Client: The target is a DUF6759 domain-containing protein from Chryseobacterium, possibly a single domain of it: MNPAAQTEREYQALIKTYKPETTDVLNSLLNDSSNSPNVSVSVENKSNCNMVLTISGNNYFKKIPIAANKTGSAMVPKNQNYNLSGMLCNSVYQKTKYIAGSFSIKLSN

The starting design is a 64-residue minibinder: VKEEDLQELLKWLNTMDGGDEVAANMFAKADKMSPAARDAYLKDKIGRYKKYMAELGEEEIKLH

The predicted pose of the binder on its target:
């Protein structure tokens, strides 16, 4: 099975049990105060393939299924390093980033 | 409430997984309000959106 087909299978399995954090992120942004210890991470999947974003950090791990041409997001504890990784169709994305404020990444291939 | 500001917020929500639900809940709540309260409520949400976008770090990455 090629990597894109493996990613699609993982995506389909995850959406069966995934509780979208994007709804919680958006509600926090629109309704909550600015004193949160968490910030948002948003990743736009600018491809025609479904993807799974993995976010890992100190005492944090999340896999986020992101549909083709959609944005997925999560709230993460601020002021620490994270590894962000996933497959965008057949392309590998990986980045280590210190996250101190909310940010958005547009991924394309 | 300026219509173009509201449409910008709604367009942004539409790009997000779950954004349709957030928009629907926002309007369902606003629909239970007086006209003046609804206007203030929507202006508040637009303001929060604008502040978030002004402070947001953004990156574009093209993978090969």
């Amino acid at each position: 099975m090629n990597p894109a087909a493996q990613t699609e299978r993982e995506y389909q399995a995850l959406i069966k049990t995934y509780k979208p954090e994007t709804t919680d992120v958006l509600n926090s942004l629109l309704n909550d105060s600015s004193n949160s210890p968490n910030v948002s991470v948003s990743v736009e999947n600018k491809s025609n393939c479904n993807m799974v974003l993995t976010i890992s950090g100190n005492n944090y791990f999340k896999k986020i299924p992101i549909a083709a041409n959609k944005t997925g997001s999560a709230m993460v504890p601020k002021n620490q390093n994270y590894n962000l990784s996933g497959m965008l169709c057949n392309s590998v994305y990986q980045k280590t980033k210190y996250i101190a404020g909310s940010f958005s990444i547009k991924l394309s291939n | 409430v300026k219509e173009e500001d509201l449409q910008e917020l709604l367009k942004w929500l539409n790009t997000m997984d779950g954004g349709d639900e957030v928009a629907a809940n926002m309007f369902a709540k606003a629909d239970k309000m007086s006209p003046a309260a609804r206007d203030a409520y929507l202006k508040d949400k637009i303001g929060r959106y604008k502040k978030y976008m002004a402070e947001l770090g953004e990156e574009e990455i093209k993978l090969h």

What does the site look like?

Consultant: All structures and binding outcomes here come from computer prediction, not from experiment. The binder's three helices gather around a target helix carrying L26, L29 and L30, and the end of its first helix makes backbone hydrogen bonds with target T71. Its C-terminal strand pairs with the target's S102 to S108 stretch. Each round tests a replacement against the parent sequence, the best design up to that point.

Client: The opening round is N14->K, in the binder's first helix. What happens?

Consultant: Predicted binding is essentially unchanged. The backbone of N14 hydrogen-bonds to target K70, while lysine has no lasting contact, so that bond seems dispensable. The parent sequence stays.

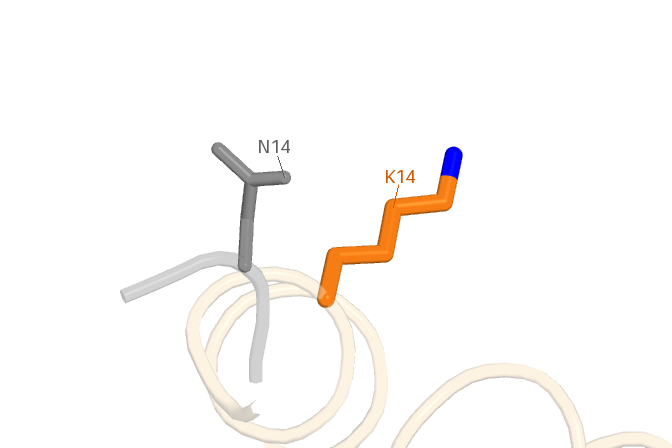
N14->K, with no target residue near enough to draw; close-ups show the old side chain in gray, the new in orange and target residues in blue. In every panel, a dashed line is a polar contact in that particular model; the text goes by what most predictions agree on, which may be fewer bonds.

Client: What about D44->E, in the third helix?

Consultant: The score is about level, so D44 stays. Aspartate makes no steady contact, and the longer glutamate only grazes target L30, a greasy side chain with little to offer a carboxylate.

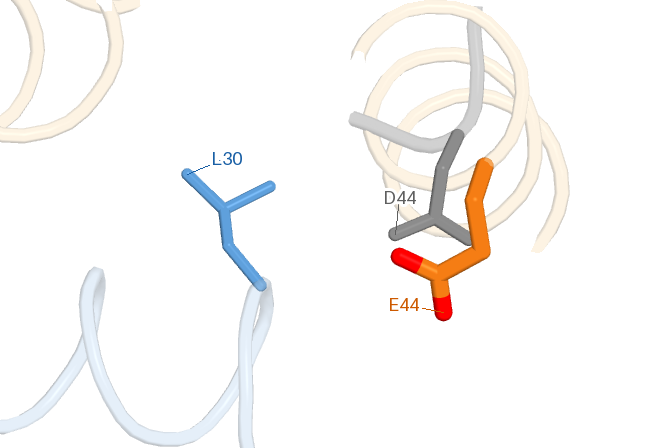
D44->E beside target L30.

Client: And L56->Y, in the loop before the binder's strand?

Consultant: The modelled interaction is about as strong as before. Leucine lies against target S102, F103 and S104, whereas tyrosine lies against S104 and K106 and hydrogen-bonds to the target's E44. Binder E59 and K62 gain contact with target I105 and N109, respectively. However, binder Y52 loses its hydrogen bond to target S40, and binder G57 its backbone pairing with S102 and S104. Gains and losses apparently cancel, and L56 stays.

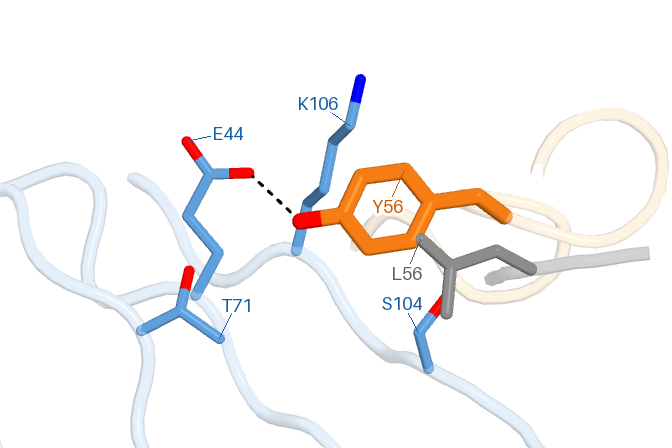
L56->Y with target E44, T71, S104 and K106, the old binder overlaid on the new pose.

Client: How does M16->Q fare, just after the first helix?

Consultant: It makes no real difference to predicted binding. Methionine touches target T22, L26 and T71. Glutamine keeps only L26, while binder K62 picks up target N109. A hydrophobic side chain seems optional here, but the replacement is not adopted.

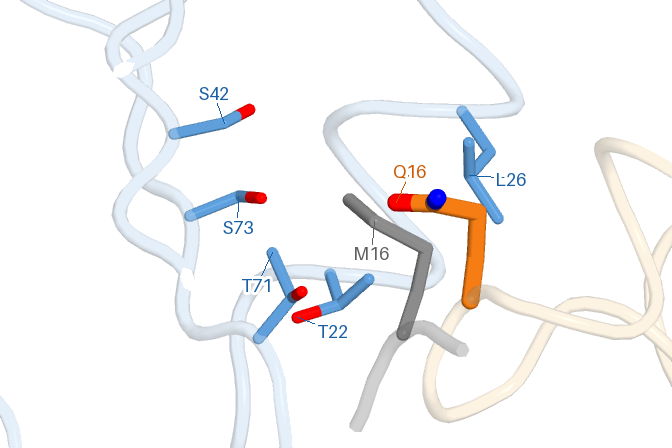
M16->Q with target T22, L26, S42, T71 and S73.

Client: What does R48->M do in the third helix?

Consultant: It ties with the parent sequence by the score. Arginine hydrogen-bonds to the backbone of target L30 and D32 and rests on L30 and N31. Methionine gives up those bonds but lies against L30 and D32, so nonpolar packing may compensate. R48 remains.

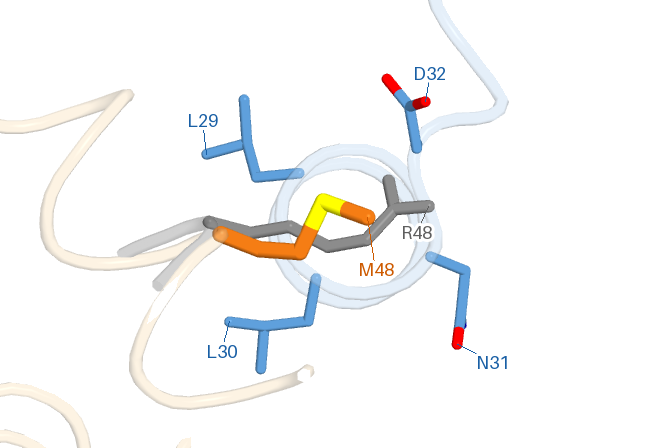
R48->M with target L29, L30, N31 and D32.

Client: And I61->L, in the binder's strand?

Consultant: This is predicted to improve binding. Both residues pair through the backbone with target K106 and S108 and sit against Y93 and L107. Leucine drops the contact with target I105, which binder E59 takes up. Moving the side chain's branch away from the backbone may let the strand settle more comfortably. The parent sequence now carries L61.

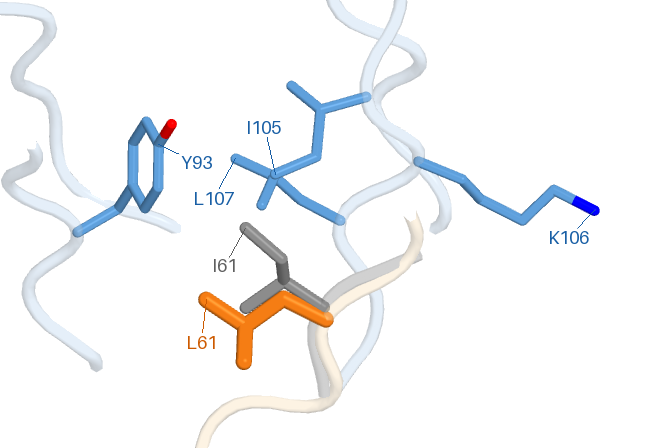
I61->L with target Y93, I105, K106 and L107.

Client: What about R48->K, back in the third helix?

Consultant: The modelled interaction gets weaker, so R48 stays. Lysine still touches target L30 but loses the N31 contact and the hydrogen bonds to the L30 and D32 backbone. Binder D17 also leaves target T22. Positive charge alone appears insufficient: lysine reproduces neither arginine's bonding nor the packing on D32 that methionine offers.

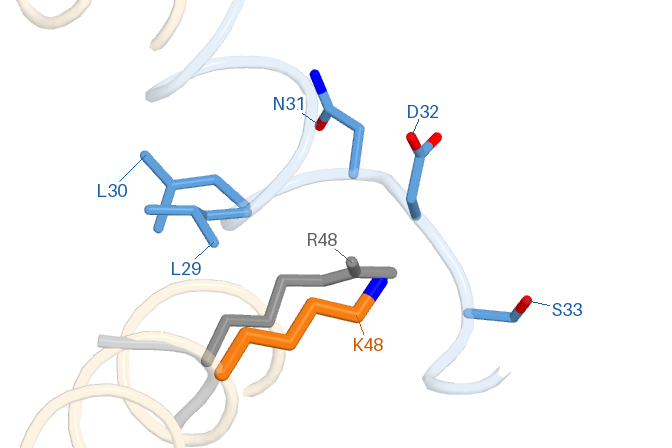
R48->K with target L29, L30, N31, D32 and S33.

Client: And its neighbor, Y49->F?

Consultant: That is inferior by the score and is dropped. Tyrosine has no steady target contact, and phenylalanine merely brushes L30. Binder W12 gains target L29 and binder R48 bonds to the backbone of N31, while binder D17 loses T22. These shifts do not clearly explain the result; the hydroxyl might matter within the binder itself.

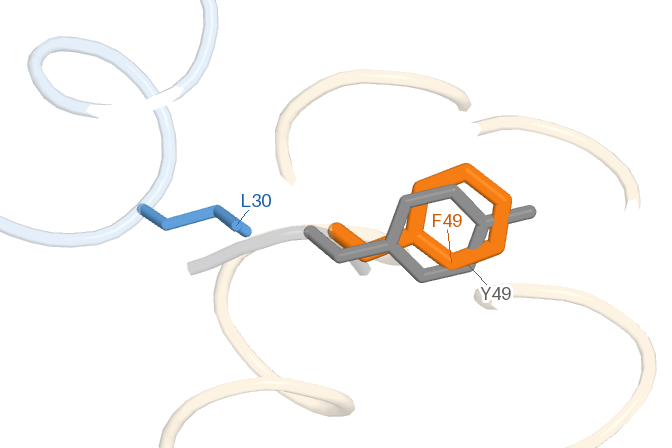
Y49->F beside target L30.

Client: How does L61->F do in the strand?

Consultant: It is predicted to impair binding. Phenylalanine keeps leucine's contacts and backbone pairing and also reaches target K95 and I105. Binder R48 gains a bond to the N31 backbone, and binder E59 shifts off target F103 and I105 toward K97. The ring may crowd E59, so touching more of the target need not mean a better fit. L61 stays.

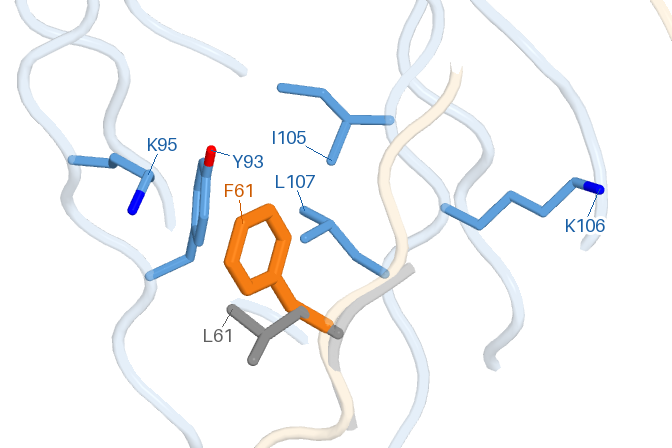
L61->F with target Y93, K95, I105, K106 and L107.

Client: What happens with Y52->L, in the third helix?

Consultant: The modelled interaction gets far weaker, and the binder can no longer be placed with confidence. Tyrosine rests on target L29 and hydrogen-bonds to S40, while leucine is shorter and has no hydroxyl. Since L56->Y loses the S40 bond without a net penalty, the ring's reach and packing probably matter too. With no reliable pose that is uncertain, but Y52 stays.

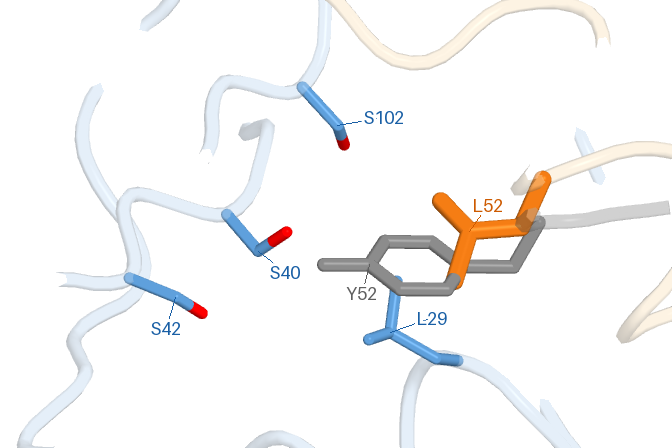
Y52->L with target L29, S40, S42 and S102.

Client: And L61->V, in the strand?

Consultant: Valine is inferior to leucine by the score. It keeps the backbone pairing and the contacts with target Y93 and L107, but binder E59 loses target I105. Valine is smaller and, like isoleucine, branches next to the backbone. Of the residues tried here, only leucine leaves E59 against I105, which suggests that shape counts as well as size. The parent sequence keeps it.

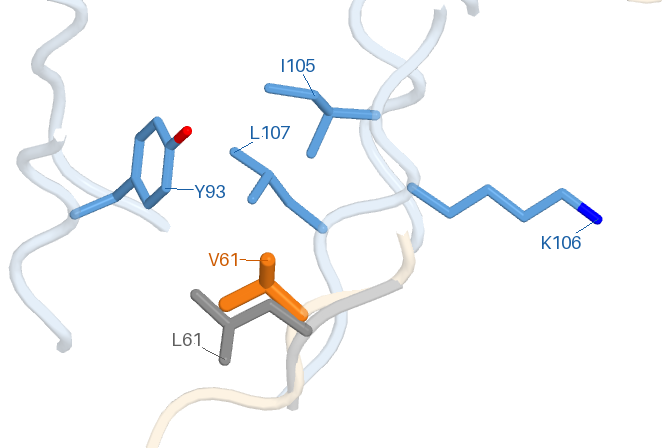
L61->V with target Y93, I105, K106 and L107.

Client: What does V22->I do in the binder's second helix?

Consultant: Predicted binding is impaired, and V22 remains. Both side chains touch target T23 and L26. With isoleucine, binder W12 gains target L29 and binder Y52 gains S102, but binder N14 loses its hydrogen bond to K70, and binder T15 and M16 come away from T71. The extra bulk may push the end of the first helix off the target.

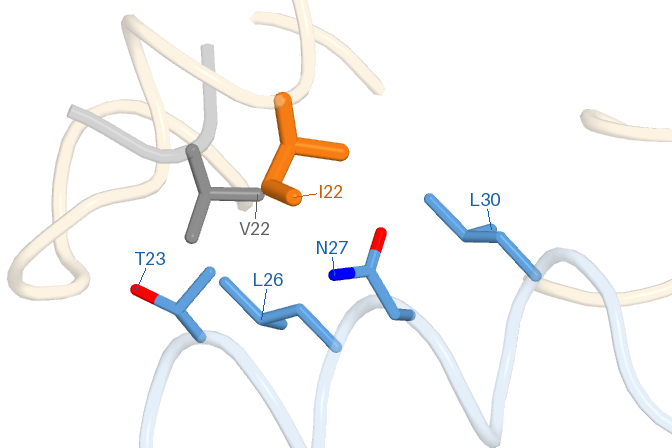
V22->I with target T23, L26, N27 and L30.

Client: What about D44->E again, now that the parent sequence has L61?

Consultant: This time the modelled interaction gets weaker. As before, aspartate has no steady partner and glutamate just skims target L30, so the contacts do not explain the difference. The replacement helps in neither background and is left out.

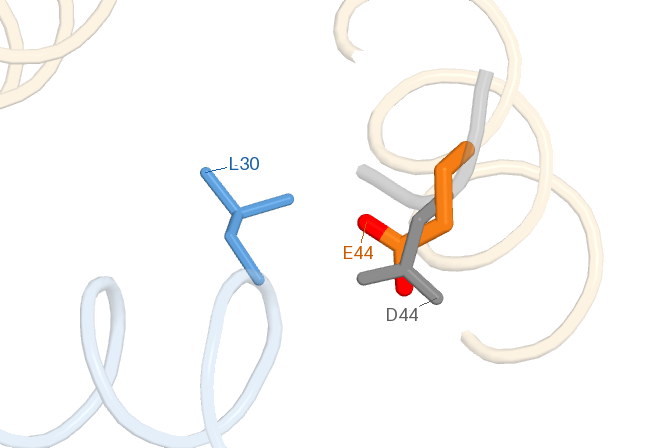
D44->E in the L61 background, beside target L30.

Client: And K62->T, in the binder's strand?

Consultant: It is predicted to impair binding. Lysine lies along target N109, whereas threonine hydrogen-bonds to S108, and binder D17 loses target T22. Threonine generally suits strands, but here its new bond seemingly fails to repay the lost contact of the longer side chain. K62 stays.

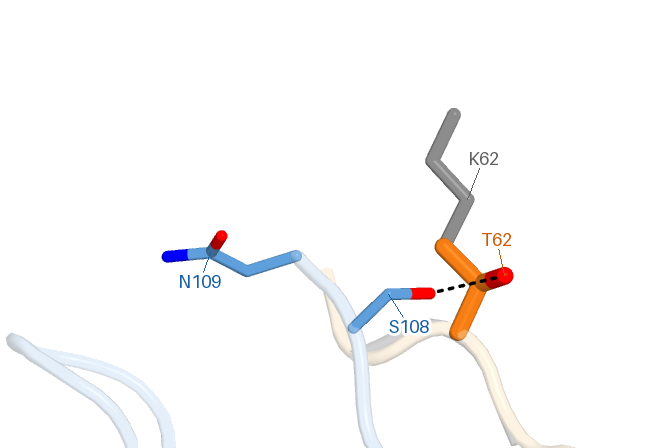
K62->T with target S108 and N109.

Client: How does T15->S fare, at the end of the first helix?

Consultant: It is superior by the score. Either residue makes a backbone hydrogen bond with target T71, so the differences lie elsewhere: binder W12 reaches target L29, and binder D17 bonds to the backbone of target A67. Removing threonine's methyl group may ease the turn out of the helix. S15 joins L61 in the parent sequence.

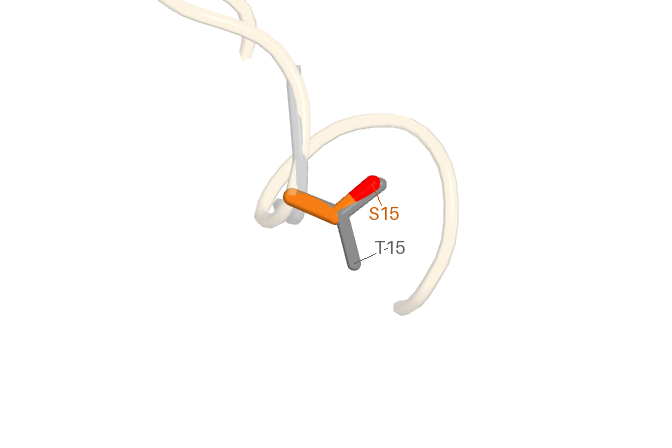
T15->S, with no target residue close enough to be drawn.

Client: And M16->N, in the adjoining loop?

Consultant: The modelled interaction gets stronger, and N16 is carried forward. Asparagine gives up methionine's contact with target T22 but keeps L26 and T71, while binder V22 gains target N27. Glutamine, tried in an earlier parent sequence, does not keep T71, so the shorter amide may fit this turn better.

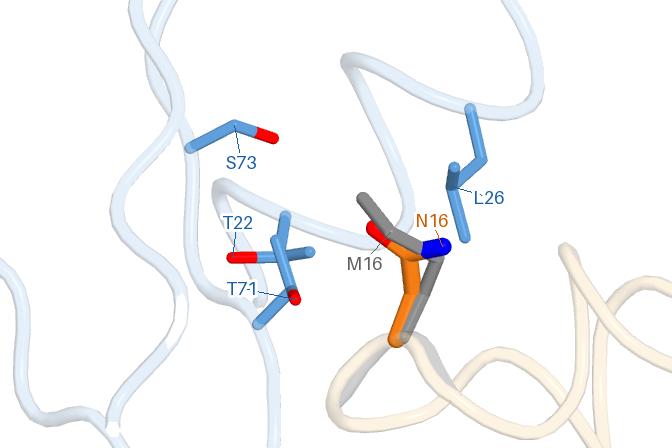
M16->N with target T22, L26, T71 and S73.

Client: Which design comes out best overall?

Consultant: The one combining I61->L, T15->S and M16->N. It is far superior to the start by the score, and its predicted interface is confident. Its sequence is: VKEEDLQELLKWLNSNDGGDEVAANMFAKADKMSPAARDAYLKDKIGRYKKYMAELGEEELKLH

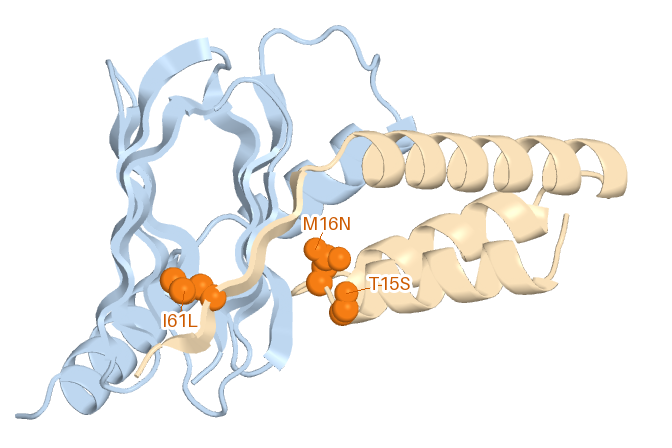
The whole final complex, with the target in pale blue, the binder in pale orange and side chains that differ from the start as orange spheres.

Client: So what does this target want from a binder?

Consultant: The predictions favor a hydrophobic grip on the target helix together with strand pairing. Binder W12, L13 and V22 surround target L26, with valine preferred to isoleucine at 22. Y52, the costliest residue to replace among those tried, supplies a ring for target L29 and a hydroxyl for S40. Binder K45 and R48 bond to the backbone at the end of that helix, and methionine is tolerated at 48. Near target T71, the predictions favor compact polar residues, S15 and N16, with S15 and D17 pairing through the backbone.

Along the strand, binder G57, E59, L61 and L63 make the backbone pairing. E59 forms salt bridges with target K95 and K97, and E60 with K106, although neither glutamate is varied here. Nonpolar L61 and L63 cover target Y93, and leucine is the favored shape at 61.

The predictions argue above all against leucine at 52, and also against phenylalanine or valine at 61, lysine at 48, phenylalanine at 49, threonine at 62 and, less consistently, glutamate at 44. Every retained replacement keeps its side chain the same size or smaller, which suggests that this site rewards fit more than added bulk.